Client: The target is the probable chemoreceptor glutamine deamidase CheD.

Target sequence: MSQAVNVGISDMKIVNVPNGLISYALGSCVGICIIDKAAKIAGMAHIMLPYNNNSDKSNVFKYADTGIDEMIRQMERLGGLRSRMIAKIAGGAKMFDIKGSSTIGNIGERNVAATKETLQKLKIKLFAEDVGLNYGRTITFDSVTGNLTIKSFGKDLKVI

Starting minibinder: ESLTLRVLRLALEKLKEIGDKDRYEFAQSQQREARKFVESGSDDLEEFIALAETAKGLAREVFQ

Modelled complex:
Amino acid sequence: MSQAVNVGISDMKIVNVPNGLISYALGSCVGICIIDKAAKIAGMAHIMLPYNNNSDKSNVFKYADTGIDEMIRQMERLGGLRSRMIAKIAGGAKMFDIKGSSTIGNIGERNVAATKETLQKLKIKLFAEDVGLNYGRTITFDSVTGNLTIKSFGKDLKVI
Amino acid sequence: ESLTLRVLRLALEKLKEIGDKDRYEFAQSQQREARKFVESGSDDLEEFIALAETAKGLAREVFQ
């Protein structure tokens, strides 16, 4: 197993080739992986909520809109170009059934939608996704190949 | 102690016992976020569910 930098919940890391990125236990959270192969950098953010509506400055990486924007800006400062960047995402599951049919039960769906909307606004191409459903995911992003490997309990590894 | 924090404490103990440093570090980040949530007194159900789902996923990997 190659050495991978650990991305905690509500956190972001950028690595140089050939270092990888790993994050665990994605439930309704979304892992956003962005690579610029020419610049030889890759980033991963583990966001928890869709939008930073209350201008929370204490942690921009908690939210898809501010978290993705800041990750891309940091990648640009390291020589990245948006026209070369590609994204792959995973997560956004619904692991609890909540009686009463509230918007609370769809937080994973809202996280995925906010992630896609933000990537589109920032003009980052989304190449692949493994989202939704009802199980947790552990993800590893390879900065050499751009492969996103997804491990879920009781399931074969998936590479996207 | 909330259920989410209890689950995380038990998972951290197990991860330390088996020497899984990477998952231990991740679980610490999760514990910090869950503690902030509890200490804030927030009633944000979306954040509560997101934290609980991550803890459940971690526990399934650790205690299987």

Consultant: Every structure and binding outcome here is a computed prediction, not a measurement.

Client: What does Arg23Phe in the binder do?

Consultant: It comes out level in the prediction. Either side chain rests against target Tyr24 from the binder's second helix. Phenylalanine removes a positive charge near target Lys151, but without net benefit, so the starting sequence remains the working design.

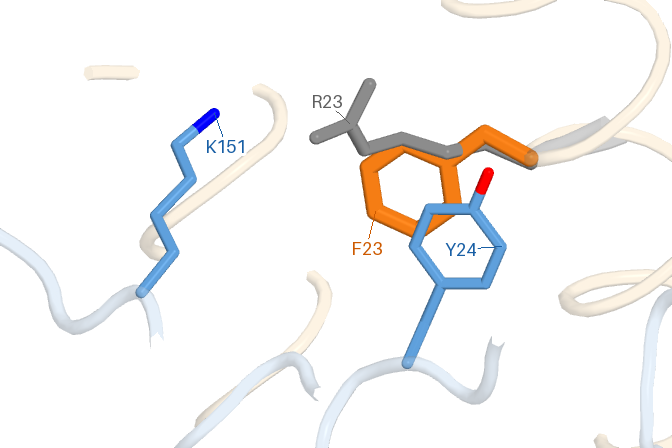
Arg23Phe beside target Tyr24 and Lys151, with the old side chain gray, the new one orange and target residues blue. In every panel, a dashed line is a polar contact in that particular model; a bond that most other predictions lack is treated as absent in the text.

Client: And Glu33Trp + Leu45Val + Glu53Trp?

Consultant: That is computed to be strongly unfavorable. Trp33 adds contacts around target Ile9, but on the third helix Val45 no longer reaches target Ile104, and Trp53 loses the hydrogen bonds to target Ser28 and Met95. No single substitution can be blamed.

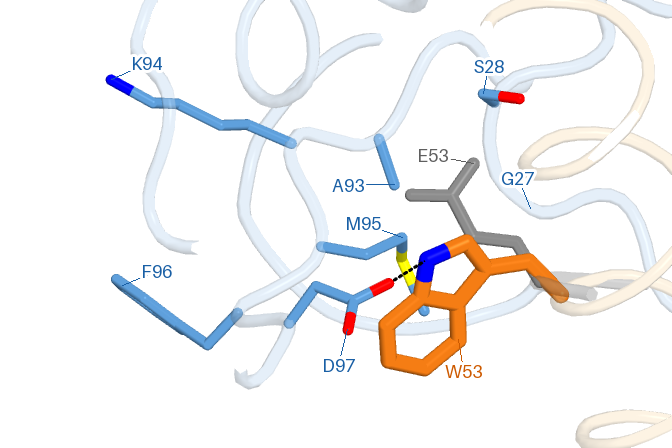
Glu53Trp among target Ser28, Met95 and Phe96.

Client: How does Phe26Trp fare?

Consultant: It comes out behind in the prediction. Phe26 nestles against target Gly8, Tyr24 and His46. Tryptophan hydrogen-bonds to the target's Val7 backbone but leaves Gly8 and His46, while binder Ser29 loses its hydrogen bond to target Ile9. The larger ring probably fits this site poorly.

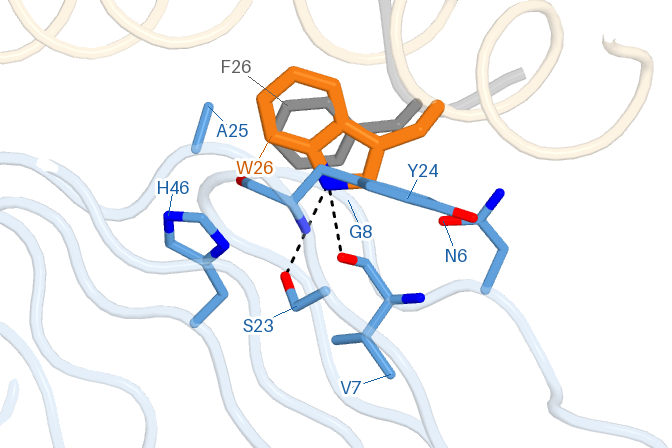
Phe26Trp with target Val7, Gly8, Tyr24 and His46.

Client: What about Glu46His?

Consultant: The prediction is essentially unchanged. On the third helix, a salt bridge to target Arg110 gives way to hydrogen bonds with that arginine and the target's Thr103 backbone, which may compensate. It is not kept.

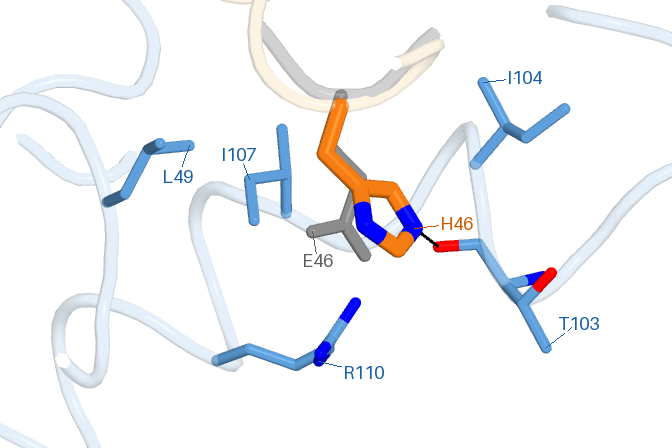
Glu46His near target Thr103, Ile107 and Arg110.

Client: And Glu46Asp at the same position?

Consultant: This is computed to be favorable and joins the working design. Aspartate retains both the salt bridge to target Arg110 and the contact with target Ile107. The shorter side chain may hold its charge in place more easily, though the contacts themselves do not explain the gain.

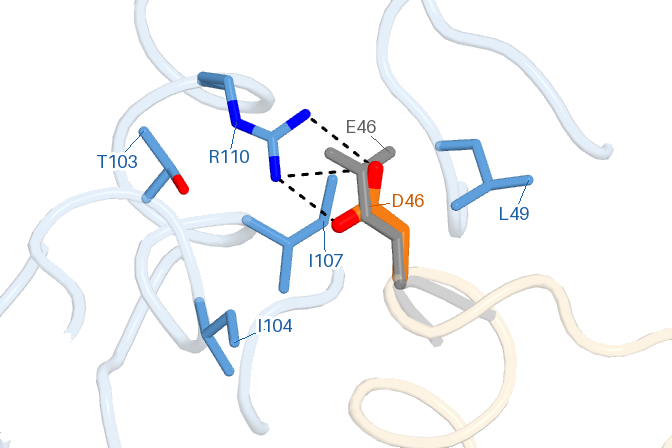
Glu46Asp near target Ile107 and Arg110.

Client: What happens with Gly57Arg?

Consultant: The prediction puts it behind. Gly57 only grazes target Ala25 and Met95. Arginine presses against target Ala25 and Gly136, while neighboring binder Lys56 loses its hold on Met95, suggesting that the long side chain crowds the site.

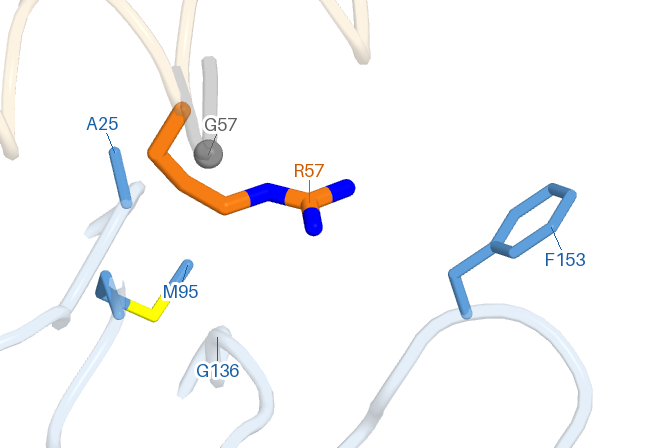
Gly57Arg with target Ala25, Met95 and Gly136.

Client: How about Asp22Met + Glu53Phe?

Consultant: The pair comes out ahead in the prediction, and both are carried forward. Met22 keeps the backbone hydrogen bond to target Asn6 and now lies against that residue too. Phe53 trades glutamate's hydrogen bonds for contact across target Gly27, Ser28 and Ala93 through Met95. Either substitution could be responsible.

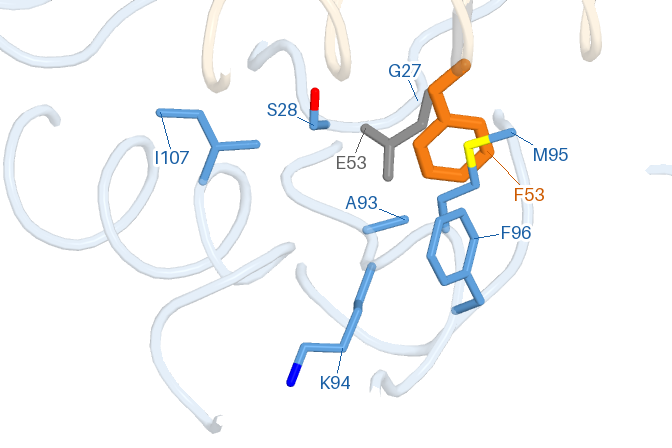
Glu53Phe among target Gly27, Ser28, Ala93, Lys94 and Met95.

Client: Then what does Phe53Ser do?

Consultant: It is computed to be neutral, so Phe53 stays. Serine touches only target Gly27 and Met95, but binder Ile49 and Ala52 pick up target Ile107 and Phe96, respectively. An aromatic ring appears dispensable here.

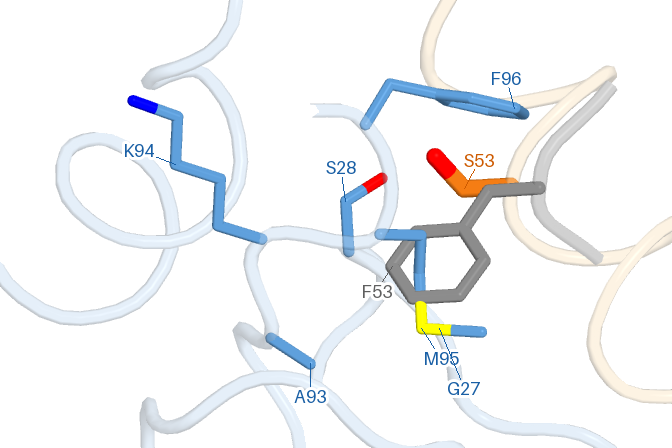
Phe53Ser with target Gly27, Met95 and Phe96.

Client: What of Arg23Met + Glu47Arg + Ala50Ile?

Consultant: That trial falls far behind in the prediction. The binder adopts a different pose: positions 47 and 50 leave target Met48 for the Met95 region, and Met23 moves from target Tyr24 to Met48. Reversing the charge that paired with target Lys62, or enlarging Ala50, could have upset the original fit.

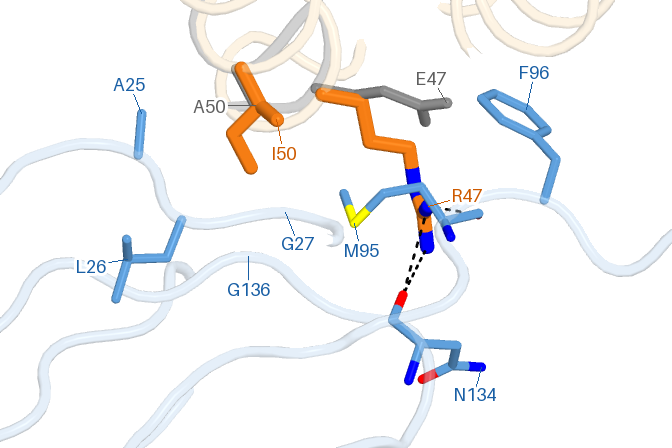
Glu47Arg + Ala50Ile near target Ala25, Met95 and Asn134, with the old binder laid onto the new pose.

Client: And Met22Gln + Arg23Tyr + Phe26Leu?

Consultant: Together they are computed to be very unfavorable. Tyr23 gains a hydrogen bond to target Tyr24, but Gln22 hardly reaches target Asn6, and Leu26 loses target Val7, Gly8 and His46. The second helix seems less well seated, though the individual effects cannot be separated.

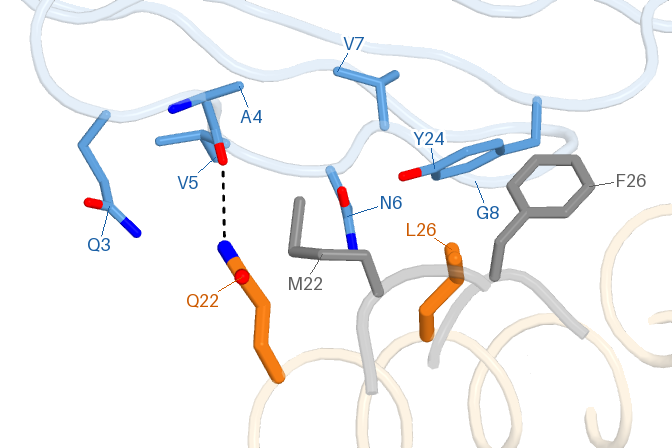
Met22Gln + Phe26Leu beside target Asn6, Val7, Gly8 and Tyr24.

Client: Where does Ser29Met + Glu47Tyr land?

Consultant: Behind the working design in the prediction. Met29 gives up serine's hydrogen bond to the target's Ile9 backbone. Tyr47 hydrogen-bonds to target Ser10 but forfeits the salt bridge to target Lys62. The new contacts apparently fail to repay those losses.

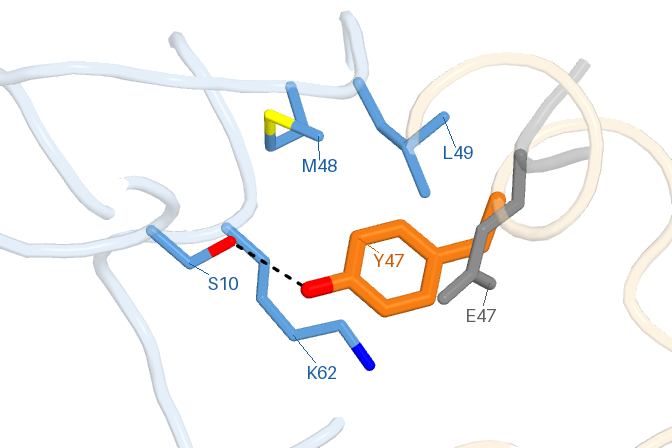
Glu47Tyr with target Ser10, Met48, Leu49 and Lys62.

Client: What about Glu25Met + Glu61Lys?

Consultant: It is computed to be strongly unfavorable, and no reliable bound arrangement emerges. Glu25 merely brushes target Asn6, whereas Glu61 hydrogen-bonds to target Thr138. That makes the charge reversal at 61 the likelier cause, but only by inference.

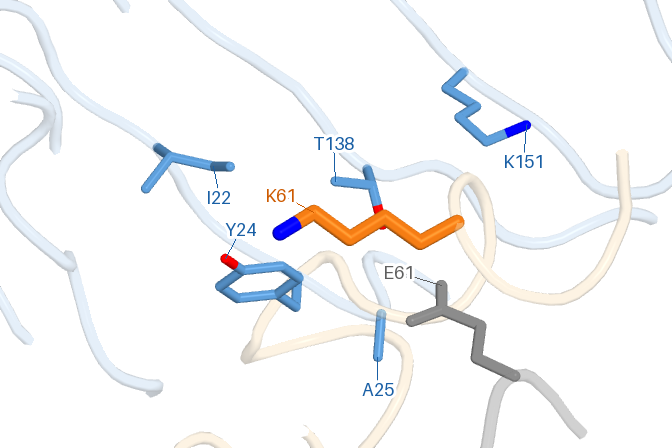
Glu61Lys near target Thr138 and Lys151, with the variant laid onto the earlier design's pose.

Client: How does Arg23Glu do alone?

Consultant: It comes out far behind in the prediction. Glutamate still lies against target Tyr24, and little shifts elsewhere, so the contacts do not explain the drop. Since phenylalanine is tolerated in the starting design, adding a negative charge may matter more than losing the positive one.

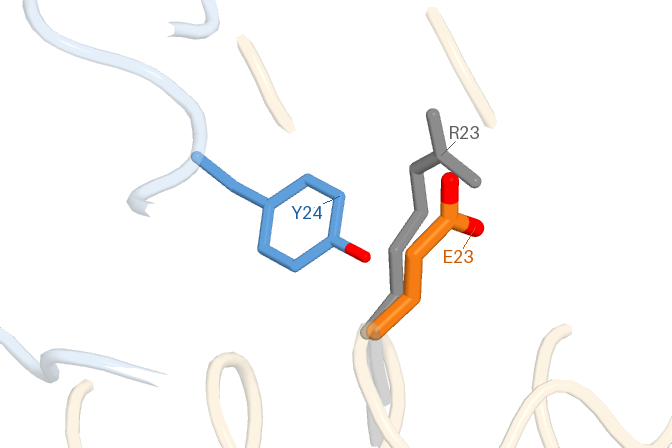
Arg23Glu beside target Tyr24.

Client: And Glu47Val + Phe53Val?

Consultant: The computed effect is large and unfavorable. Val47 loses target Met48 and the salt bridge to target Lys62, while Val53 touches only target Met95 and Phe96. Valine's branching near the backbone also suits helices poorly, which may contribute at both positions.

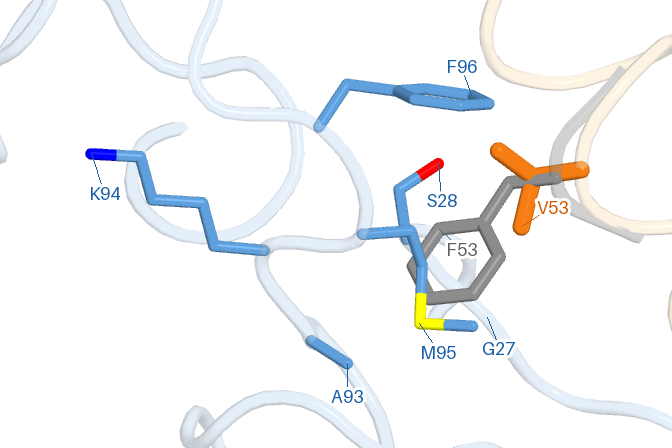
Phe53Val among target Gly27, Ser28, Met95 and Phe96.

Client: What about Glu25Lys + Phe53Val?

Consultant: This also trails far behind in the prediction. Position 25 remains at the fringe of target Asn6, Val53 keeps only target Gly27 and Met95, and binder Met22 detaches from target Asn6 and Tyr24. Valine is common to both trials, but neither isolates it, and small size alone is an unlikely cause because serine is tolerated.

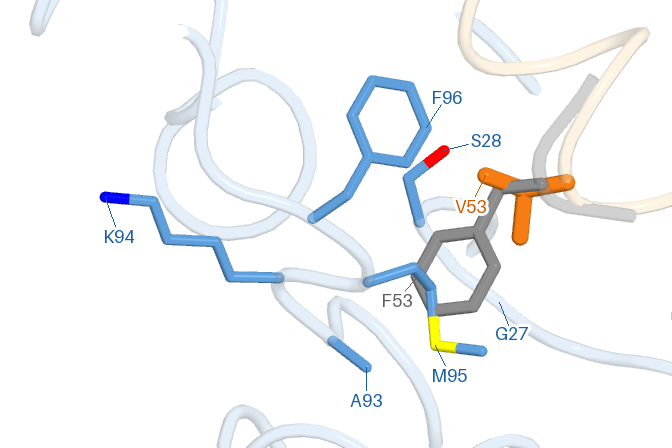
Phe53Val with target Gly27, Ala93, Lys94 and Met95.

Client: How does Ser29Leu + Phe53Ile + Gln64Met compare?

Consultant: It is computed to be unfavorable. Leu29 lacks the hydroxyl that bonds to target Ile9, and Ile53 exchanges target Ser28, Ala93 and Lys94 for Phe96. At the binder's tail, Met64 meets target Phe153 just as glutamine does. The lost hydrogen bond and the branched residue at 53 are both plausible causes.

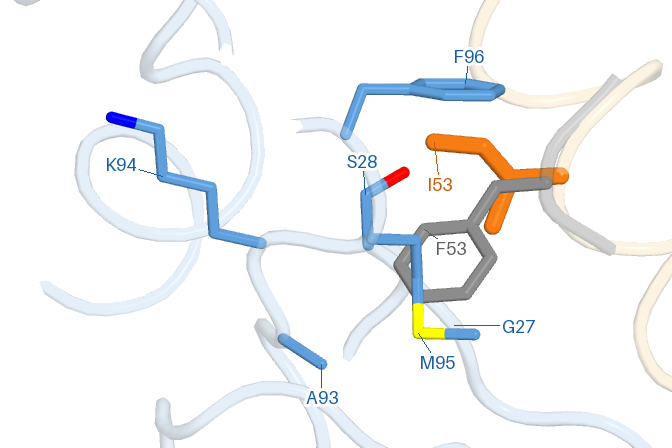
Phe53Ile near target Gly27, Ser28, Met95 and Phe96.

Client: And Gln30Leu + Phe53Ser + Gly57Ala?

Consultant: These come out ahead in the prediction, and all enter the working design. Leu30 and Ala57 turn glancing contacts into nonpolar packing against target Ile9 and Ala25, respectively. Ser53 hydrogen-bonds to both the backbone and side chain of target Ser28. Because Phe53Ser alone is neutral, the gain probably involves one or both of its companions.

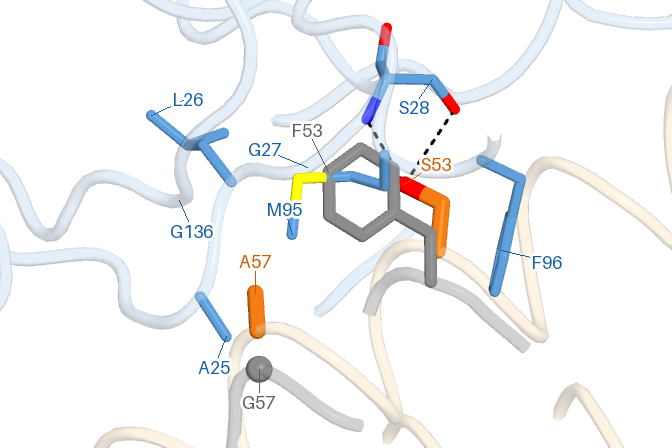
Phe53Ser + Gly57Ala with target Ala25, Ser28 and Met95.

Client: What does Met22Ser + Leu45Trp give?

Consultant: A tie in the prediction, so neither is adopted. Ser22 retains the backbone hydrogen bond to target Asn6 and adds hydrogen bonds to it and to target Tyr24. Trp45 touches target Ile104 as leucine does, finding no new partner for its bulk.

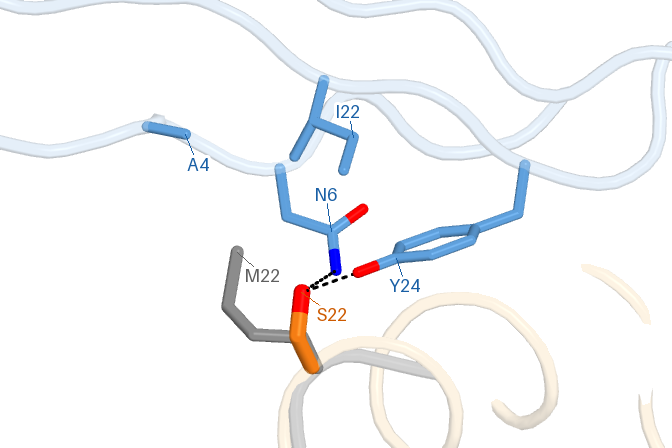
Met22Ser beside target Asn6 and Tyr24.

Client: Which design is best overall?

Consultant: The one carrying Asp22Met + Gln30Leu + Glu46Asp + Glu53Ser + Gly57Ala. It comes out far ahead of the start in the prediction, with a confidently modelled interface.

Its sequence: ESLTLRVLRLALEKLKEIGDKMRYEFAQSLQREARKFVESGSDDLDEFIALASTAKALAREVFQ

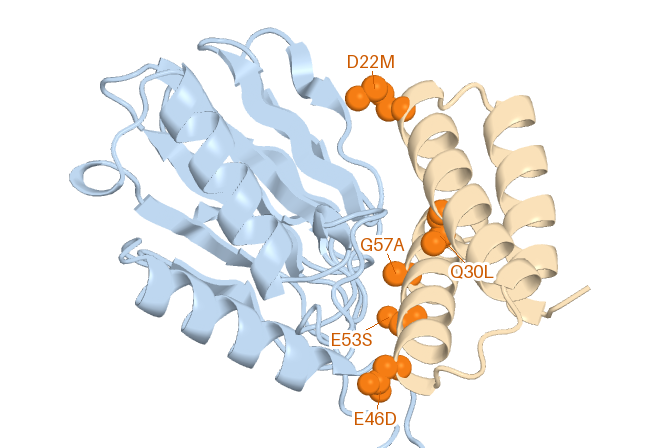
The whole final complex, with the target pale blue, the binder pale orange and side chains that differ from the start as orange spheres.

Client: So what does this target want from a binder?

Consultant: The predictions favor two helices that combine close nonpolar contact with a few polar anchors. On the second helix, they favor Phe26 against target Gly8, Tyr24 and His46, Ser29 bonded to the target's Ile9 backbone, and probably leucine at 30 against that same isoleucine. Position 22 holds target Asn6 through its backbone, and methionine or serine appears to serve.

On the third helix, they favor acidic residues facing positive ones: Asp46 for target Arg110 and Glu47 for target Lys62. Binder Ala50 and Leu51 cover target Met48, Lys56 lies along target Met95 and Phe96, and Glu61 bonds to target Thr138. Position 53 accepts serine or phenylalanine, and a small alanine at 57 suits target Ala25.

They disfavor tryptophan at 26, arginine at 57 and glutamate at 23, each seen alone. Less certainly, since the evidence comes from combined substitutions, they also disfavor valine, isoleucine or tryptophan at 53, nonpolar replacements for Ser29, and loss of the negative charge at 47 or 61.